Biochemist: The target is a Rieske domain-containing protein from Pseudomonadota: MKTMLRLCAESEVVEGVPVSVELDNIPPLAVYRINDEIYVTDRTCTHGDADLTEGFQDGDEIECPFHGGSFSIKTGEAVNLPCSKPLTTYPVQVIDGIVCIEMPNHSA

The starting nanobody is: EVQLVESGGGLVQPGRSLTLSCAASGFTSSINWMGWYRQAPGKQRELVAAIRYGRTNYADSVKGRFTISRDNAKNSIYLQMNSLRPEDTALYYCAAKKVGVNPPYWGQGTQVTVSS

Structure prediction before any mutation:
């Protein structure tokens, strides 16, 4: 059984303006809009502890606010150095206007 | 008080050009990025163009026709809109993201109408 986490209202998410979501006992998340579709990744850059919602969204890429590295929002893959380790991405469902994901699978 | 004031909108014929301006005031520290967004009736607000340290990002629908630029001395951005089409009709908003501040600041918008 999987629990759905309610992250934010879909209407809050504007393309180019990632939304930060913090929930208890879950790593911080970033919510993005690309061409009317919603995506979710970890908020914390894998190169450093930077907040990706402070970065610059270039289409489907998010640039880390430190050092100029970047990631694909859709896949989590690192695009530009110095970033090399991918972000975790989360499948999204929009339910009654609310952005939702399945409870993240913690490493056991 | 932080303010973003857009200007330069108007009614133009298809194929013509307009330049939009956005003046930022009340910012005394770092602005991370600035940009132009637009919203047509019945549609969601969409990115048009954004700029950070000379890097630019454009929506696919405006690439090759629109150019964003920034004058850091005036804390201003501009949008040169060439080869305007009826589908460019929208309320155009200026946005500015200050380092460490969420959400970004938004202007009140300037209307662009492209019609025969």
């Amino acid at each position: 059984m999987k629990t759905m986490l309610r992250l934010c209202a879909e209407s809050e998410v504007v393309e180019g303006v990632p939304v930060s979501v913090e929930l208890d006992n879950i790593p911080p998340l970033a919510v993005y809009r690309i061409n009317d579709e919603i995506y979710v990744t970890d908020r914390t850059c894998t190169h450093g502890d930077a907040d990706l919602t402070e970065g610059f969204q270039d289409g489907d890429e998010i640039e880390c606010p430190f050092h100029g590295g970047s990631f694909s929002i859709k896949t989590g893959e690192a695009v530009n150095l110095p970033c090399s380790k991918p972000l975790t991405t989360y499948p999204v469902q929009v339910i009654d206007g609310i952005v939702c994901i399945e409870m993240p699978n913690h490493s056991a | 008080e932080v303010q973003l004031v857009e200007s330069g909108g108007g009614l133009v014929q298809p194929g013509r050009s307009l330049t939009l301006s956005c003046a930022a005031s009340g910012f005394t520290s770092s602005i991370n990025w600035m940009g132009w967004y637009r919203q047509a009736p019945g549609k969601q607000r969409e990115l048009v163009a954004a700029i950070r340290y000379g890097r630019t990002n454009y929506a696919d629908s405006v690439k090759g026709r629109f150019t964003i630029s920034r004058d850091n001395a005036k804390n201003s951005i501009y949008l040169q809109m060439n080869s305007l089409r009826p589908e460019d009709t929208a309320l155009y908003y200026c946005a500015a993201k200050k380092v460490g501040v969420n959400p970004p600041y938004w202007g009140q918008g300037t209307q662009v109408t492209v019609s025969s």

Structural biologist: Every structure and outcome here comes from computational prediction, with no assay behind it.

Biochemist: The first trial is G100L, in the binder's CDR3, where the glycine backbone hydrogen-bonds to target E54. What happens?

Structural biologist: Predicted affinity is lower. The variant has no reliable pose to inspect, but leucine may crowd the loop or restrict a bend that glycine allows.

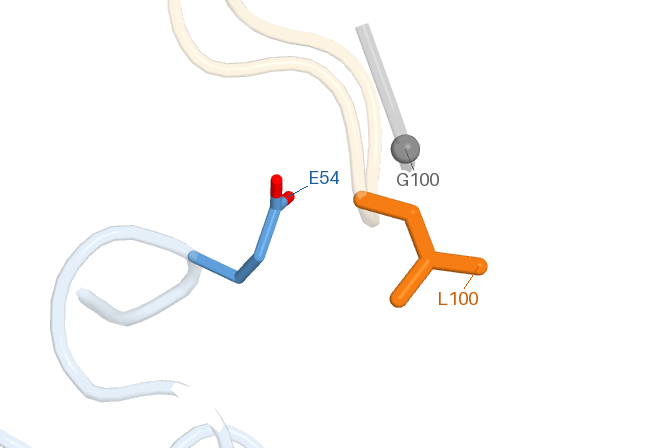
G100L overlaid on the baseline pose near target E54, with the old residue gray, the new one orange and the target blue. Here and below, any dashes link polar atoms that lie close in one sampled model; the text goes by what most predictions agree on, which may be fewer bonds.

Biochemist: In CDR2, N57 rests against target F56 and D58 and hydrogen-bonds to the Q57 backbone. How does N57S fare?

Structural biologist: It ranks higher and becomes the baseline. Serine keeps the packing and bonds to target D58 instead, so a short hydroxyl side chain may fit better beside that acid.

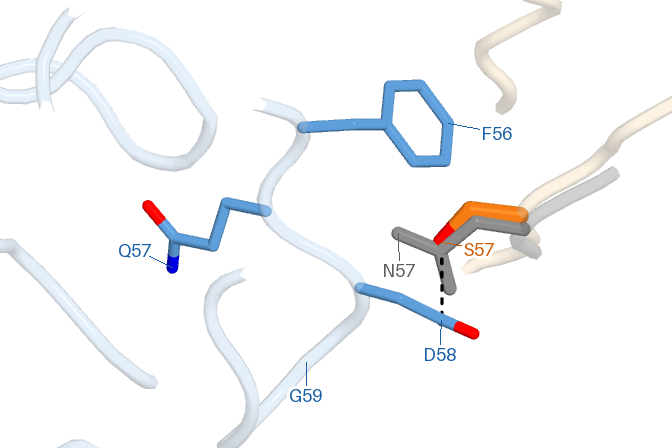
N57S with target F56, Q57, D58 and G59.

Biochemist: What about R52W+G100N? Binder R52 touches target F56, forms a salt bridge with E63 and bonds to the P65 backbone, while G100 bonds to target E54.

Structural biologist: The pair is predicted to be very harmful, and no dependable pose emerges. Lost charge, added bulk or a less flexible loop could each contribute.

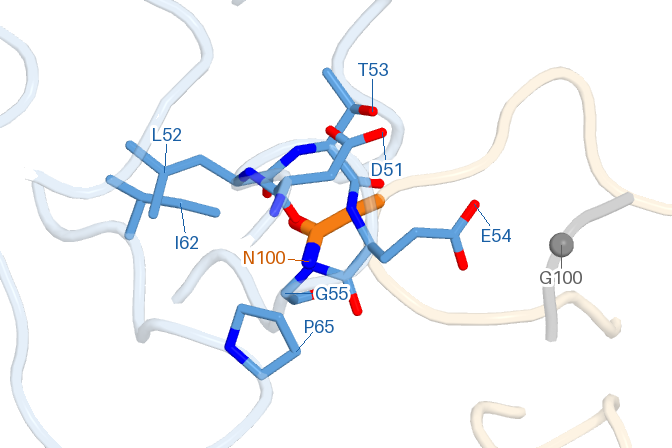
G100N overlaid on the baseline pose, with target residues including T53, E54 and G55.

Biochemist: Binder W33, in CDR1, lies against target V17 and F56, and K97, in CDR3, pairs with target E54. What does W33Y+K97N do?

Structural biologist: It ranks lower. In a shifted pose, Y33 touches target G16 and V17, N97 touches V17, and binder N32 and G100 lose their bonds to target E54. Giving up both the F56 packing and the salt bridge plausibly matters.

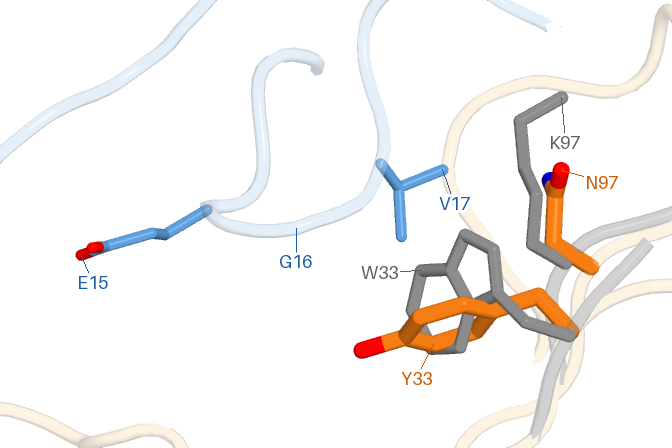
W33Y+K97N with target E15, G16 and V17, the old binder overlaid on the new pose.

Biochemist: And I51L, at a CDR2 residue that only grazes target F56?

Structural biologist: That is predicted to be harmful. Leucine makes equally little contact, but binder N32, W33 and Y37 lose interactions while R52 gains some with target E54 and G55. The different branching may reposition its neighbours.

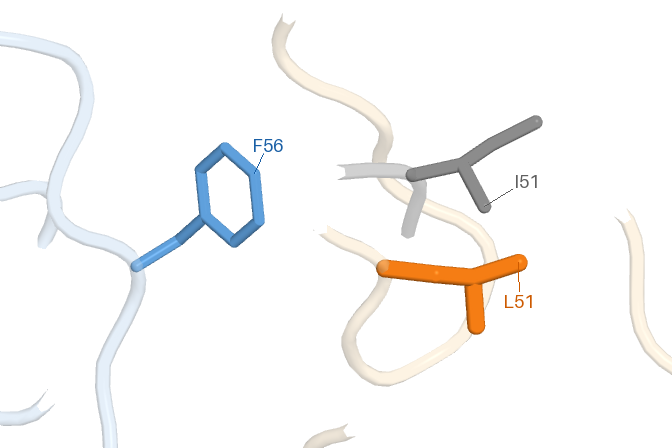
I51L beside target F56.

Biochemist: Next is R52F+N102S. Binder R52 contacts target F56, E63 and P65, and N102, in CDR3, brushes target E54.

Structural biologist: Predicted affinity is higher, and both substitutions join the baseline. F52 sits against target G55 and F56, while S102 skims target V17 and S20. Binder W33, Q44 and K97 gain contacts, though N32 and S57 lose hydrogen bonds. The salt bridge from position 52 seems dispensable, but neither substitution can take sole credit.

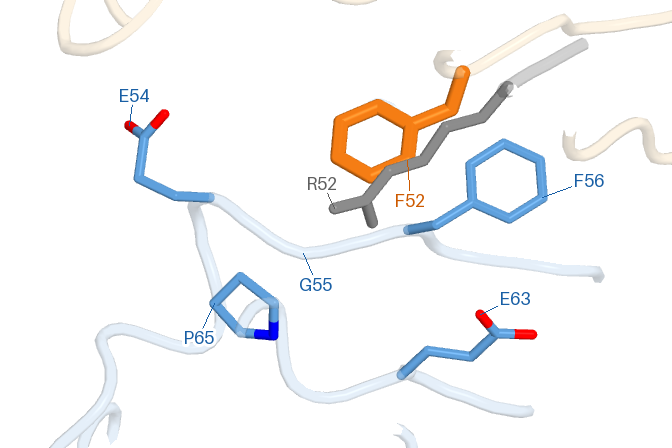
R52F with target E54, G55, F56, E63 and P65.

Biochemist: In CDR2, R55 leans on target F56 and pairs with E63. In CDR3, V99 hardly reaches target E54. How does R55F+V99R compare?

Structural biologist: It ranks far lower, without a trustworthy pose. Removing a charge partner for target E63 could hurt, as could placing a long, charged side chain in CDR3.

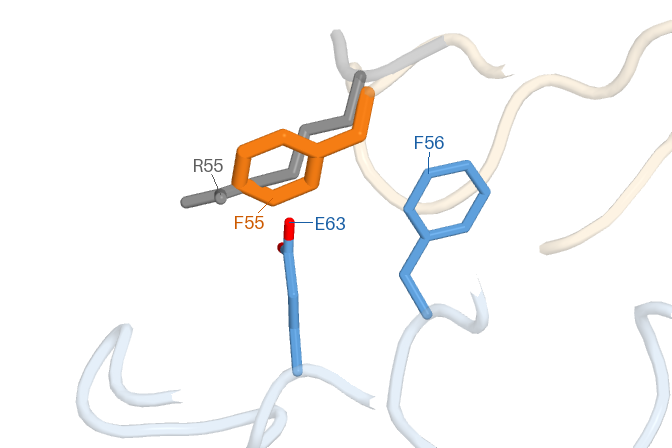
R55F overlaid on the baseline pose, with target F56 and E63.

Biochemist: What of F52Y+R55V? Both binder residues touch target F56, with F52 also meeting target G55 and R55 pairing with target E63.

Structural biologist: Predicted affinity is much lower, and the placement is too uncertain to read. Valine lacks arginine's reach and charge, although tyrosine's added hydroxyl might also be responsible.

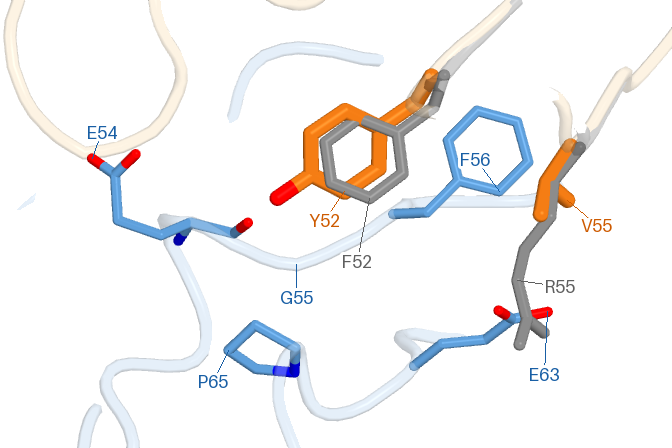
F52Y+R55V overlaid on the baseline pose, with target E54, G55, F56, E63 and P65.

Biochemist: Then comes F52K+S57R. Binder F52 covers target G55 and F56, and S57 sits against target F56 and D58.

Structural biologist: Together they are predicted to be very harmful. Salt bridges do form, from K52 to target E63 and from R57 to target E15 and D58. However, binder W33 loses target G16 and binder L47 loses target E15, so the charge pairs may come at the expense of close fit.

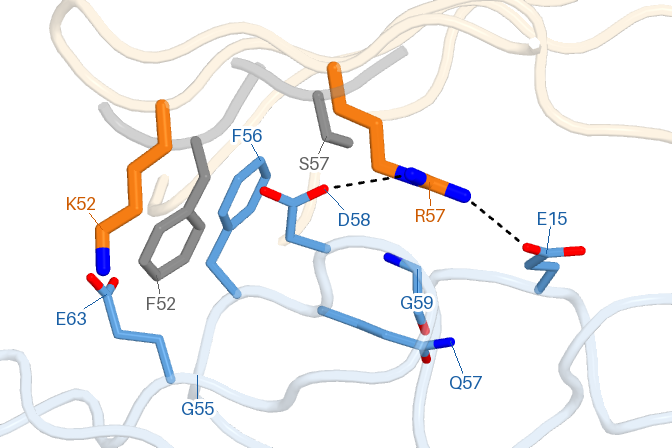
F52K+S57R with target residues including E15, F56, D58 and E63.

Biochemist: Suppose S57, beside target F56 and D58, returns to asparagine. Where does S57N rank?

Structural biologist: Far lower than the baseline. Asparagine keeps target F56 but loses D58, and binder W33, L47 and K97 shed packing contacts, although N32 gains a hydrogen bond. Again, this spot seems to suit a small side chain.

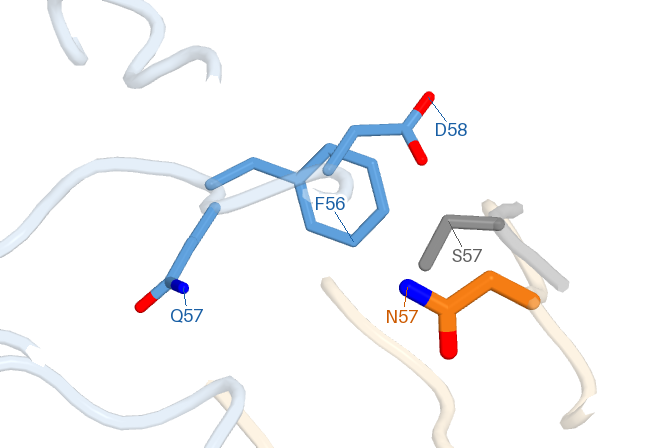
S57N with target F56, Q57 and D58.

Biochemist: What about V99R alone, given the valine's marginal contact with target E54?

Structural biologist: It is predicted to be strongly harmful, leaving no credible pose. Valine may help shape CDR3. This substitution could account for the R55F+V99R result, so the effect of R55F remains unknown.

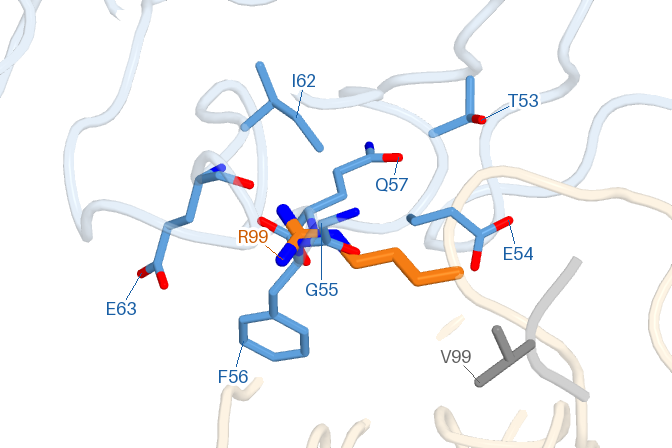
V99R overlaid on the baseline pose, with target residues including T53, E54, F56 and E63.

Biochemist: And F52K alone, replacing the ring that rests on target G55 and F56?

Structural biologist: It is predicted to be helpful and enters the baseline. Lysine still lies against target F56 and adds hydrogen bonds to the E54 and G55 backbone. Its carbon chain and amino tip seem to suit a ring flanked by carbonyls. This also points to S57R as the problem in F52K+S57R.

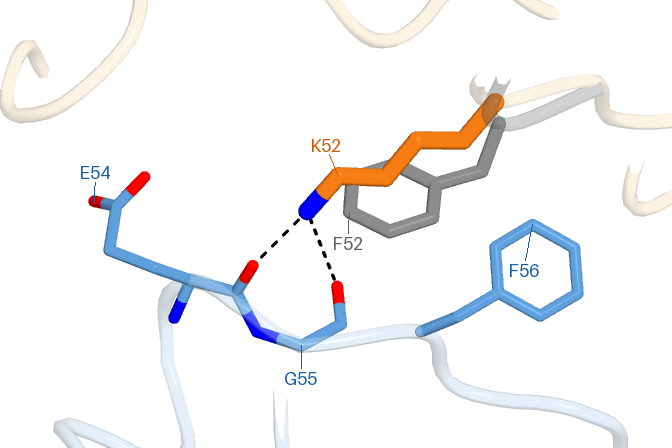
F52K with target E54, G55 and F56.

Biochemist: Binder W33 now spans target G16, V17 and F56. What follows from W33Q?

Structural biologist: Much lower predicted affinity. Glutamine bonds to the target G16 backbone but gives up the packing, and binder A50 loses target F56. New contacts from binder S57 and P104 apparently cannot replace a broad aromatic face on this nonpolar patch.

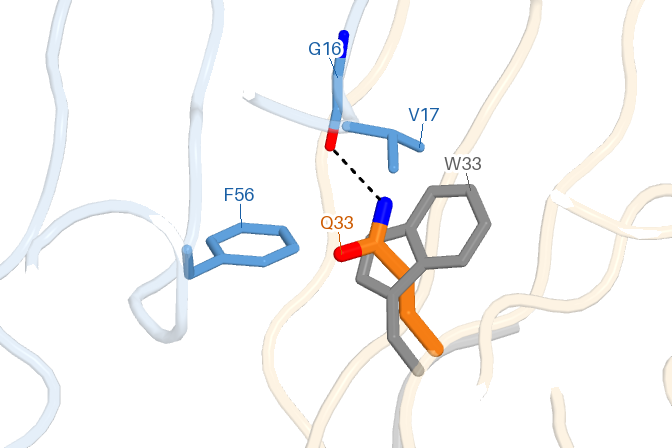
W33Q with target G16, V17 and F56.

Biochemist: Binder K97 touches target V17 and forms a salt bridge with E54. How about K97M?

Structural biologist: The variant ranks far lower. Methionine preserves the V17 contact without the salt bridge, and binder W33 and A50 come away from target F56. Since the side chains are similar in size, charge is probably what matters.

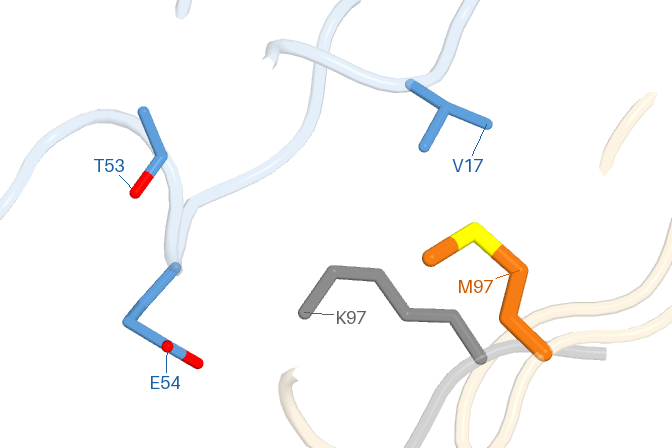
K97M with target V17, T53 and E54.

Biochemist: In CDR2, A50 sits against target F56. What does A50V bring?

Structural biologist: It is predicted to be very harmful. Valine still meets F56, but binder K52 loses its bond to target G55, and binder R55 and K97 lose some packing. The extra bulk may wedge the surfaces apart.

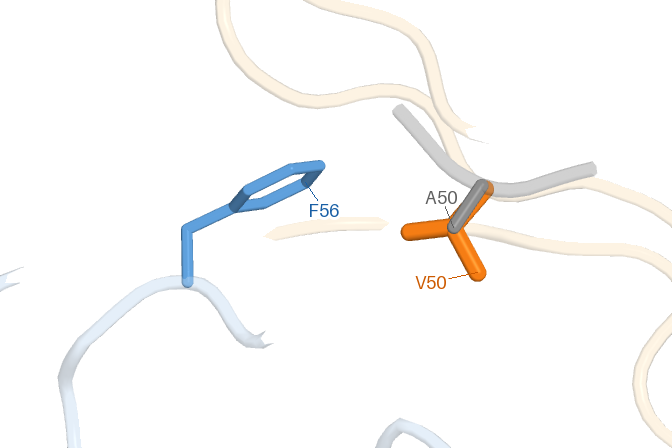
A50V beside target F56.

Biochemist: Consider R55K+G100H. Binder R55 lies along target F56 and pairs with both D58 and E63, while G100 bonds through its backbone to target E54.

Structural biologist: Predicted affinity is far lower. H100 keeps the backbone bond, but K55 retains only the F56 contact. The pose shifts, and binder K52 loses its hydrogen bonds. Lysine may be unable to span the acids as arginine does, or histidine may distort CDR3.

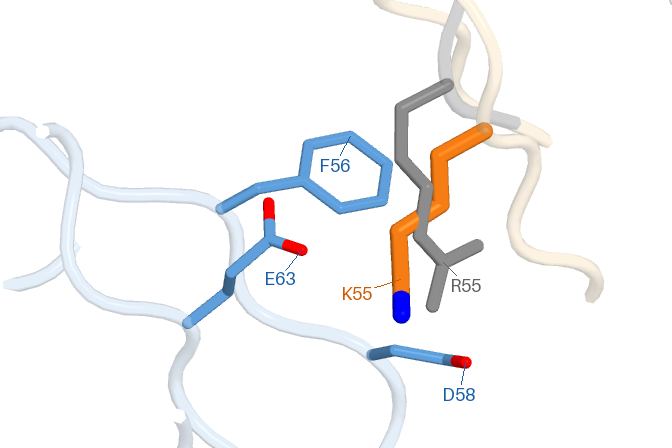
R55K with target F56, D58 and E63.

Biochemist: In CDR3, P104 rests on target V17. How does P104N do?

Structural biologist: It ranks much lower. The binder adopts a different pose, and asparagine finds no consistent partner. Proline probably supplies both nonpolar contact and loop stiffness.

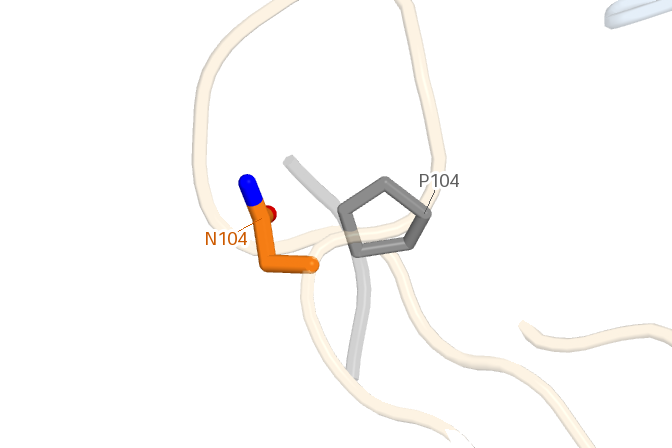
P104N, with the old binder overlaid on the new pose.

Biochemist: Which design is best overall?

Structural biologist: The one carrying R52K+N57S+N102S relative to the start: EVQLVESGGGLVQPGRSLTLSCAASGFTSSINWMGWYRQAPGKQRELVAAIKYGRTSYADSVKGRFTISRDNAKNSIYLQMNSLRPEDTALYYCAAKKVGVSPPYWGQGTQVTVSS

It ranks far higher than the starting nanobody, and its interface is predicted with moderate confidence.

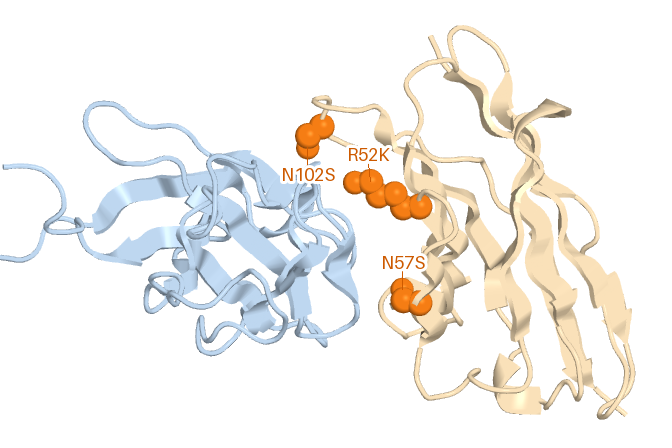
The final complex, with the target pale blue, the binder pale orange and the side chains that differ from the start as orange spheres.

Biochemist: So what does this target want from a binder?

Structural biologist: The predictions favor close packing on target F56, V17 and V14, with well-placed positive charges around it. On the binder, that means a broad aromatic at W33, small side chains at A50 and S57, and proline at 104. Framework residues Y37 and W106 cover target V14, L47 meets target E15 and Q44 bonds to target D36, though no trial varies them.

Among the binder's charges, the predictions favor K97 pairing with target E54 and K52 reaching the target backbone at E54 and G55. Binder R55 bridges target D58 and E63 and looks worth keeping, although it is never changed alone.

They argue against extra bulk at binder positions 50, 57 and 100, arginine at 99, leucine at 51, amides at 33 or 104, and losing the charge at 97. Even on this acidic surface, extra salt bridges can come with lower predicted affinity when the surrounding packing is lost.